Target, a YabP/YqfC family sporulation protein from Pumilibacter: MENTENVKLRGGHEFKLVCREKGSLTGIEKVVSSCDTSLNLISTCGNLLISGEKLKIIKFNASDGTLDFEGSVQSVKYSGAKQPLFKRIFK

Starting antibody Fv: VH: QVQLQQSGPGLVKPSQTLSLTCGISGDSVSSSGVFWNWLRQSPSRGLEWLGRTHYKEKWYNDYAVSMKSRITINPDTSRNQFSLQLNSVTPEDTAVYYCARQQDGPELKGWMGFDVWGRGTLVTVSS VL: QSVLTQPPSASGTPGQRVTISCSGSSSNIGSVGVNWYQQVPGKPPKLLIYYDDERPSGVSDRFSGSKSGTSASLAISGLQSEDEADYYCEAQDVLINEWVFGGGTKLTVL

Here is the predicted structure of the unmutated complex.
């Protein structure tokens, strides 16, 4: 069982996407797979699948969790994600 | 301008620990966006990246998978240097060891390569 | 041994153009920028090219880099006797998070 305090100490997960073509992410723990149609990543906030065309990772720093990529992004999907933010506010 | 000065013994017995130090002049071991690396080179394996340390609000290390169980890289801000410790060495660890600086590029750019190198230290692992 | 593949040797005559290839995979050369180094015997490597085709200050424009797919190339134009050295390509591999090198190419000027 992973210590959730250690996950929180790695910093938060943020995803910045510019014009659907360039992305900067924080809180990335591992690249599971990378090809021109998909990037499959593990983040501190769940698994992340980025789908599109001509996708490639430009830089990855696994120790501080930062990742830059480029390409044409068509979708961004989190696996096992919690409910949308409005449900969190209800709780 | 930026210079790296290596020190440490050139002969180590098998099963012991290899220890090297790299002093930095013209830059700081804790400089933002700067990564401090150890590499080695041998005729049979060529150039190998071993690991690196960098400072970003706290210290981070990255190590080659093959080295993770034996390697430690430590920064020393008071002496402006960083060290390599490699445990349980065998003759296969005989190589010229280098320290090197690597800089992060601008946002959405890659790594700028290893732009400053120490002169190298030949370490022989032999009885 | 080496993750990136280079020919073990290359040769040329003074004044000619020589190219050195470097072959990798989608997780390294096909994704990130390729760097090139020159190493004269007895000295550490020296950065010649970064980001596939950029030269650091002080590197002659006789050196140029290019990349297509998972293959990269270093070109040396106007070959000179002092270009006789070993040449290495390098890139990050993003799946294993390591910096990987080619096996090196020994360039002989005839």
């Amino acid at each position: 069982m992973e210590n959730t305090e250690n996950v929180k100490l790695r910093g938060g997960h943020e995803f910045k996407l510019v014009c659907r073509e360039k992305g900067s992410l924080t809180g990335i723990e591992k690249v599971v797979s990378s090809c021109d149609t998909s990037l499959n990543l593990i983040s501190t906030c769940g698994n992340l699948l980025i789908s599109g065309e001509k996708l490639k990772i430009i830089k990855f720093n696994a120790s501080d969790g930062t990742l830059d990529f480029e390409g044409s992004v068509q979708s961004v999907k989190y696996s096992g994600a919690k409910q949308p933010l409005f449900k969190r506010i209800f709780k | 301008q930026v210079q790296l000065q290596q020190s440490g013994p050139g002969l180590v017995k098998p099963s012991q620990t290899l220890s090297l130090t790299c002093g930095i002049s013209g830059d700081s071991v804790s400089s933002s966006g700067v990564f401090w690396n150890w590499l080695r080179q041998s005729p049979s394996r060529g150039l190998e990246w071993l690991g690196r340390t960098h400072y970003k609000e706290k210290w981070y290390n990255d190590y080659a998978v093959s080295m993770k169980s034996r390697i430690t890289i430590n920064p020393d801000t008071s002496r402006n240097q960083f060290s390599l410790q490699l445990n349980s060495v065998t003759p296969e660890d005989t190589a010229v060891y280098y320290c090197a600086r690597q800089q992060d590029g601008p946002e959405l750019k890659g790594w700028m390569g290893f732009d400053v190198w120490g002169r190298g230290t030949l370490v022989t692992v032999s009885s | 041994q080496s993750v990136l593949t280079q020919p073990p040797s290359a040769s040329g005559t003074p004044g000619q153009r020589v190219t050195i290839s470097c072959s990798g995979s989608s997780s390294n050369i096909g994704s990130v920028g390729v760097n090139w180094y020159q190493q004269v015997p007895g000295k550490p490597p020296k950065l010649l090219i970064y980001y596939d085709d950029e030269r650091p200050s002080g590197v002659s424009d006789r050196f140029s880099g290019s990349k297509s797919g998972t293959s990269a190339s270093l070109a040396i134009s106007g070959l000179q006797s002092e270009d006789e050295a070993d040449y290495y390509c390098e890139a990050q591999d993003v799946l294993i998070n390591e910096w990987v090198f080619g096996g090196g190419t020994k360039l002989t000027v005839l």

The site centred on the target's strand from K56 to N61, the following loop to D64, and V31 on another strand. Antibody residues carry H: (heavy) or L: (light), target residues have no prefix, and numbering is sequential along each chain. All structures and binding outcomes here were computed, and none was measured.

Each step modified the parent sequence, the best design up to that point. Step 1, H:W111->R in CDR-H3, was predicted to impair binding. The tryptophan had rested against K59 and N61, and the variant could not be placed reliably. A positive charge beside K59 may have been the problem.

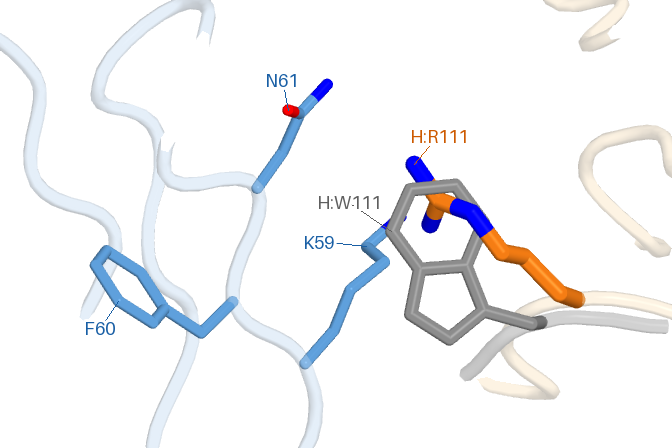
H:W111->R, overlaid on the parent pose near K59, F60 and N61, with the old side chain gray, the new one orange and target residues blue. Here and below, any dashes link polar atoms that lie close in one sampled model; the description keeps to bonds found in a majority of the models.

Step 2, H:H54->K in CDR-H2, was predicted to destabilize the complex. The histidine had only grazed N61, S63 and D64, and lysine gave no dependable pose, leaving the cause unclear.

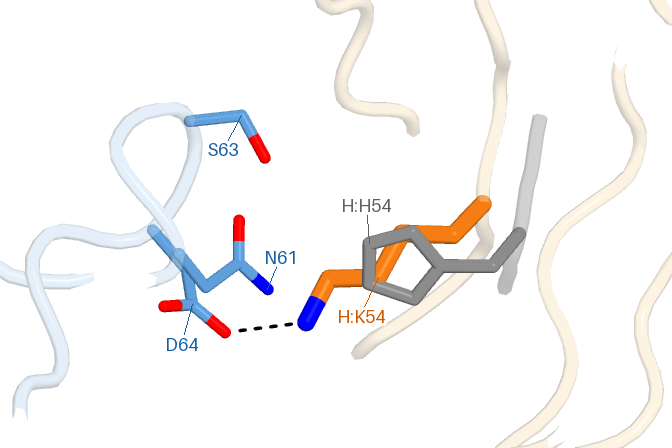
H:H54->K beside N61, S63 and D64.

Step 3 paired H:N61->D in CDR-H2 with L:G30->N in CDR-L1 and was predicted to improve binding, so both were kept. H:D61 still brushed S63, while L:N30 stayed near K56 and added a faint contact with D36. H:R52 lost its hydrogen bond to N61. These changes did not readily explain the gain.

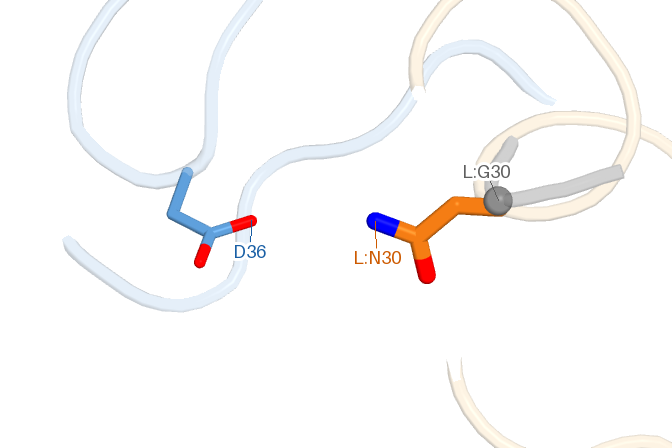
L:G30->N near D36.

In step 4, H:E107->Q in CDR-H3 and L:S31->W in CDR-L1 were predicted to impair binding severely. The glutamate had formed a salt bridge with K16, and the serine had hydrogen-bonded to the I57 backbone. No trustworthy pose emerged; either the lost charge or crowding at the strand could have been responsible.

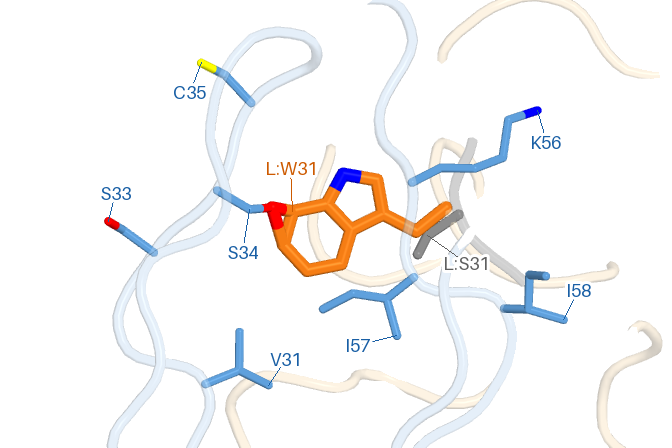
L:S31->W among S34, K56, I57 and I58.

Step 5, H:L108->G in CDR-H3, was predicted to stabilize the complex and was carried forward. Leucine had lain against K22 and D68, whereas glycine merely skimmed I58, but H:W111 gained contact with F60. A more flexible loop may have settled better against the strand.

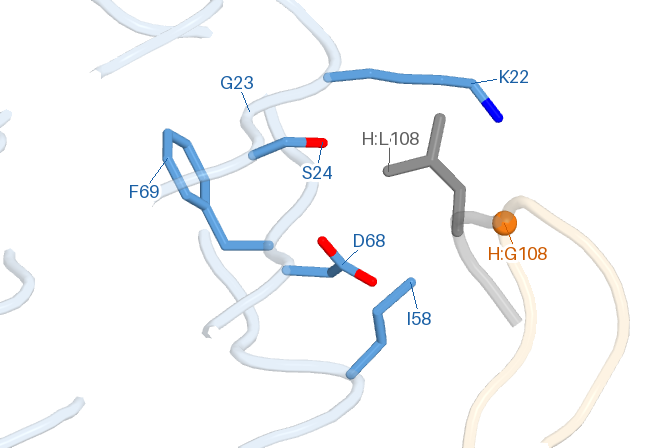
H:L108->G with K22, I58 and D68.

Combining H:K56->N in CDR-H2 with L:L95->Y in CDR-L3, step 6 was predicted to destabilize the complex greatly. The lysine had paired with D64, and the leucine had covered V31 and S33. The new pose was uncertain, with the missing salt bridge and the bulkier ring both plausible causes.

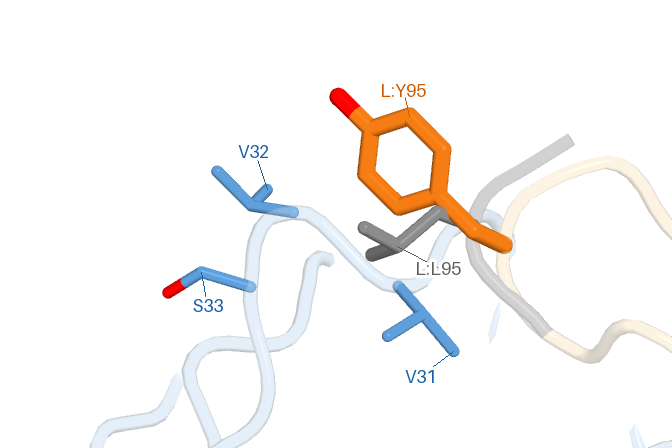
L:L95->Y beside V31, V32 and S33.

Step 7 made H:K56->H, H:G110->R in CDR-H3 and L:S31->G, and was predicted to impair binding sharply. The antibody adopted a different pose. H:H56 met T37 in place of the D64 salt bridge, H:R110 lay on V32 where glycine had grazed I58 and K59, and L:G31 bonded to the backbone of V31 instead of I57. Removing two polar anchors may have allowed the shift.

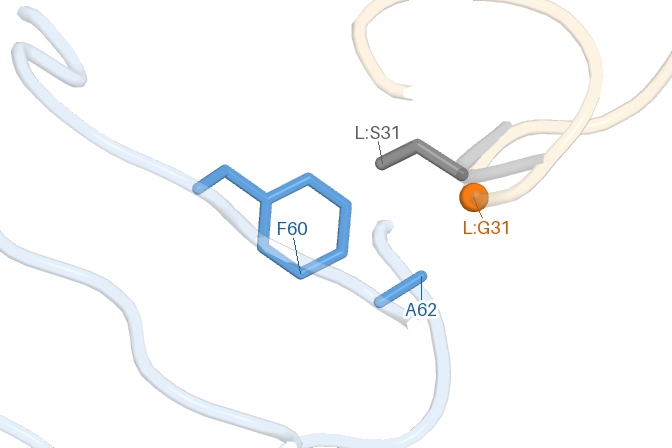
L:S31->G near F60 and A62, with the old binder overlaid on the new pose.

For step 8, H:K58->N in CDR-H2 with H:G108->Q and H:K109->F in CDR-H3, the prediction was a much less stable complex. H:K58 had made no lasting contact, and the other two had only brushed the strand. Without a reliable new pose, the loss went unexplained.

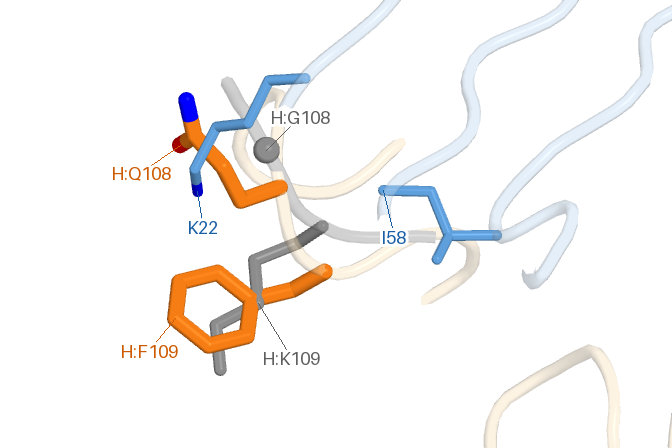
H:G108->Q and H:K109->F, overlaid on the parent pose near K22 and I58.

Step 9, L:N30->E plus L:V94->L in CDR-L3, was predicted to impair binding greatly. The asparagine had lightly touched D36 and K56, while the valine had sat against I57. Leucine may have been too long for that space, though the variant could not be positioned with confidence and neither mutation was tried alone.

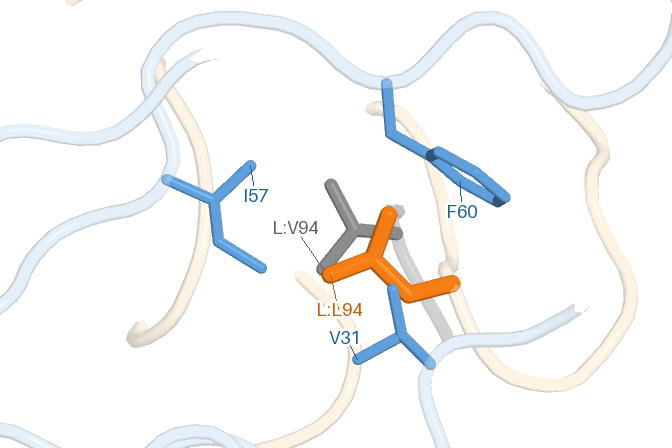
L:V94->L among V31, I57 and F60.

Step 10 combined H:F35->H in CDR-H1, H:G108->F and L:N30->D, and left predicted binding essentially unchanged, so the parent sequence stayed. Marginal contacts became definite ones: H:H35 hydrogen-bonded to N61, L:D30 formed a salt bridge with K56, and H:F108 covered V18, K22, G23 and S24 with a backbone hydrogen bond to D68. H:R52 and H:H54 also gained hydrogen bonds, while H:W111 lost contact with F60. A busier interface was not automatically a better one.

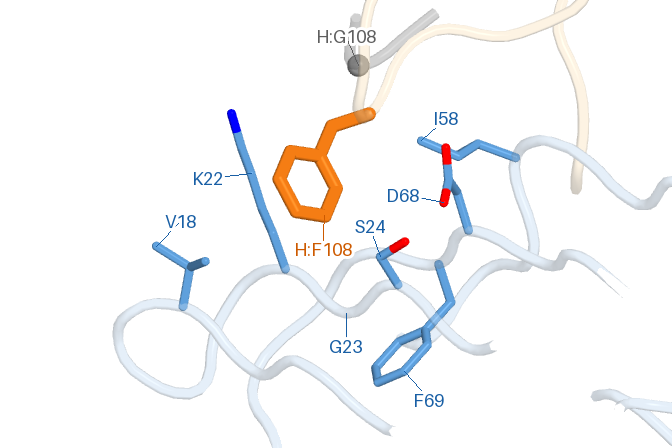
H:G108->F with V18, K22, G23, S24 and D68.

In step 11, H:E57->V in CDR-H2 and L:L95->I were predicted to improve binding and joined the parent sequence. Neither residue at H:57 steadily touched the target, and isoleucine met V31 and S33 just as leucine had. A subtly better fit was possible, but the contacts showed no clear cause.

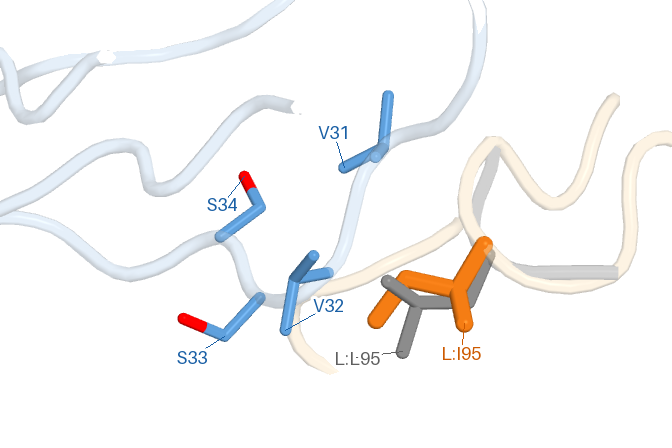
L:L95->I along V31 to S34.

Step 13 here follows step 12, which combined L:S31->M with L:Q92->G and L:I95->W in CDR-L3 and was predicted to destabilize the complex severely. Serine and glutamine had hydrogen-bonded to the backbones of I57 and F60, and isoleucine had rested on V31 and S33. No dependable pose remained, perhaps because neither methionine nor glycine could supply those side-chain bonds, or because tryptophan needed more room.

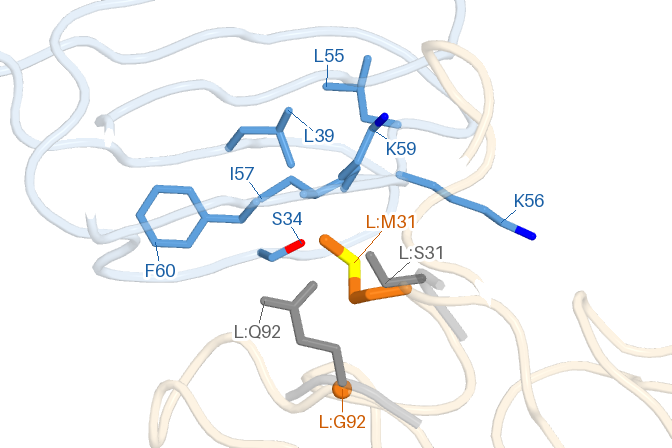
L:S31->M and L:Q92->G, overlaid on the parent pose near I57 and F60.

Step 13 changed CDR-H3 with H:D104->E, H:W111->E and H:M112->K and was predicted to stabilize the complex; all three were kept. None of the new residues held a steady contact, so the aspartate's salt bridge to K59 and the tryptophan's packing on K59 and N61 disappeared. Instead, main-chain hydrogen bonds formed between H:G110 and I58 and between L:V32 and I57. This backbone pairing may have outweighed the costs, which also included lost bonds to D36 and the S63 backbone, and L:K67 approaching the like-charged K56.

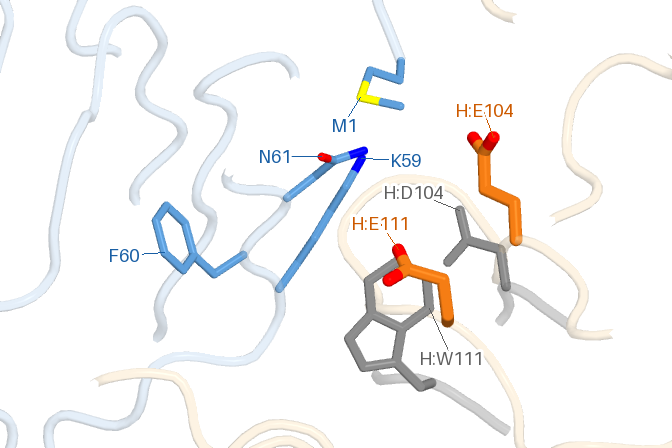
H:W111->E and H:D104->E near M1, K59, F60 and N61.

H:Y60->F in CDR-H2 and L:V94->Y, in step 14, were predicted to impair binding heavily. Phenylalanine kept the S63 contact and added D64. Tyrosine retained valine's contacts with V31, I57 and F60 and hydrogen-bonded to S34. However, both new main-chain bonds vanished, as did the bond from L:S26 to the S34 backbone, suggesting that the larger ring wedged the partners apart.

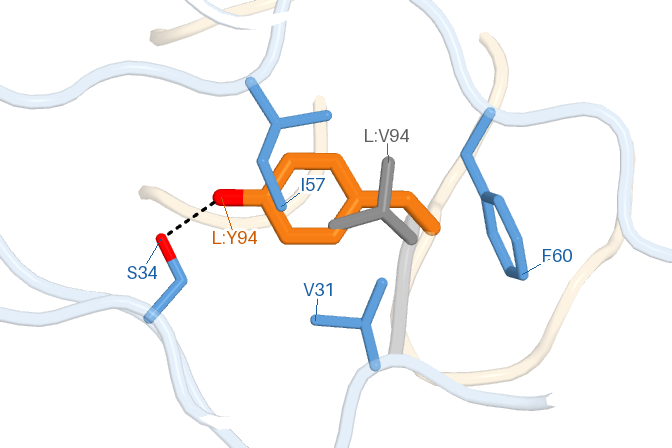
L:V94->Y among V31, S34, I57 and F60.

Step 15, H:R52->I in CDR-H2 with H:E104->Q, was predicted to destabilize the complex greatly. Isoleucine grazed S63 where arginine had grazed N61, and glutamine just reached K59. H:H54 gained contacts with S63 and D64, but the bonds from H:G110 to I58, H:D62 to S63 and L:S26 to S34 were lost, so the damage was probably indirect.

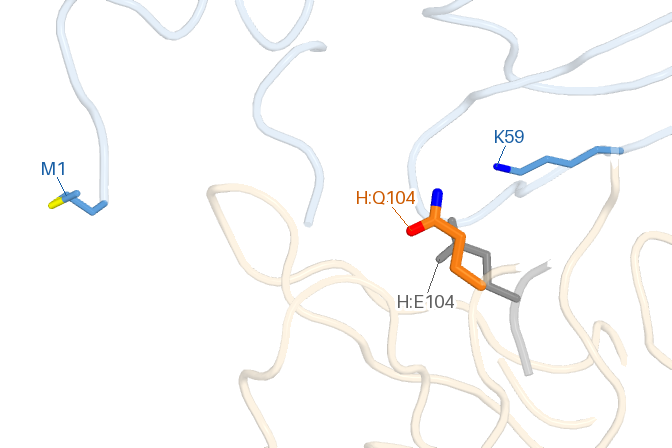
H:E104->Q near M1 and K59.

Step 16 brought together H:H54->L, L:S31->I and L:Q92->V, and predicted binding fell steeply. The histidine had been peripheral, but the other two had held the I57 and F60 backbones, which aliphatic side chains could not do. That was a plausible cause, although no reliable pose was available to support it.

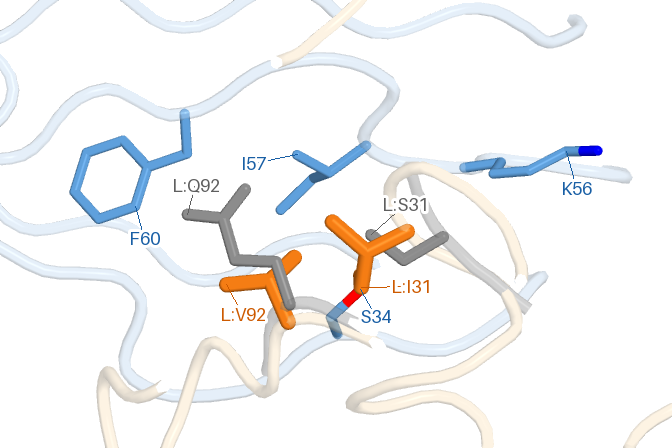
L:S31->I and L:Q92->V, overlaid on the parent pose near I57 and F60.

Step 17, L:S31->E alone, was predicted to impair binding severely. Glutamate kept a hydrogen bond to the I57 backbone, leaned on I57 and added a bond to S34, while L:I95 lost contact with S33. These contacts hardly accounted for so large a drop; confining a longer, charged side chain may have been costly.

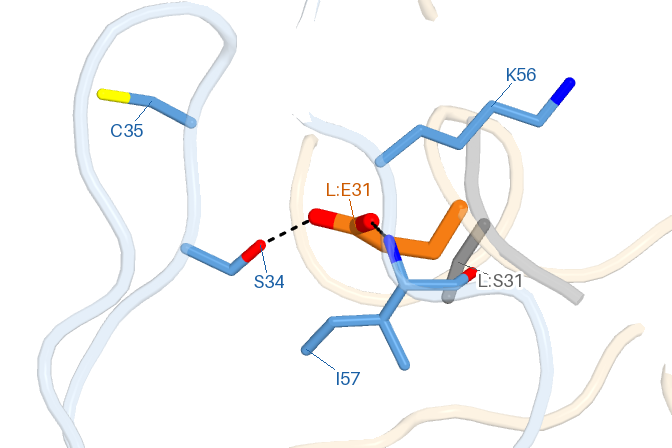
L:S31->E with S34, C35, K56 and I57.

The best design came from step 13. It had a confidently modelled interface and was predicted to bind far better than the start, carrying H:E57->V, H:N61->D, H:D104->E, H:L108->G, H:W111->E, H:M112->K, L:G30->N and L:L95->I.

Its sequence: VH: QVQLQQSGPGLVKPSQTLSLTCGISGDSVSSSGVFWNWLRQSPSRGLEWLGRTHYKVKWYDDYAVSMKSRITINPDTSRNQFSLQLNSVTPEDTAVYYCARQQEGPEGKGEKGFDVWGRGTLVTVSS VL: QSVLTQPPSASGTPGQRVTISCSGSSSNINSVGVNWYQQVPGKPPKLLIYYDDERPSGVSDRFSGSKSGTSASLAISGLQSEDEADYYCEAQDVIINEWVFGGGTKLTVL

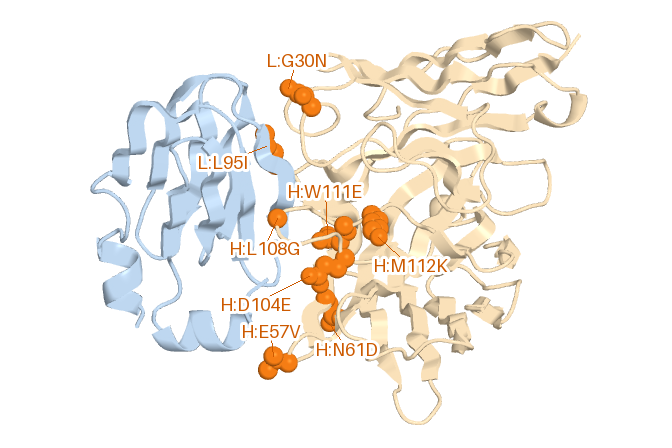
The whole final complex, with the target pale blue, the binder pale orange and side chains that differ from the start as orange spheres.

Overall, the predictions favored a binder that gripped the target's backbone from I57 to F60. That meant a small polar serine at L:31, glutamine at L:92, and close main-chain approach by H:G110 and L:V32. Alongside, they favored compact branched side chains, with L:V94 against V31, I57 and F60 and L:I95 against V31 and S33. At the target's loop, the best design kept the positive H:K56 for D64, plus the aromatic H:Y60 and hydrogen-bonding H:D62 for S63. Large CDR-H3 side chains at H:108 and H:111 were dispensable.

The predictions argued against arginine at H:111, lysine at H:54 and glutamate at L:31, each tested alone. Less certainly, since these came in combinations, they disfavored other replacements of L:S31, extra bulk at L:94 or L:95, and losing L:Q92 or H:K56. Added side-chain contacts were a poor trade when they cost the backbone pairing.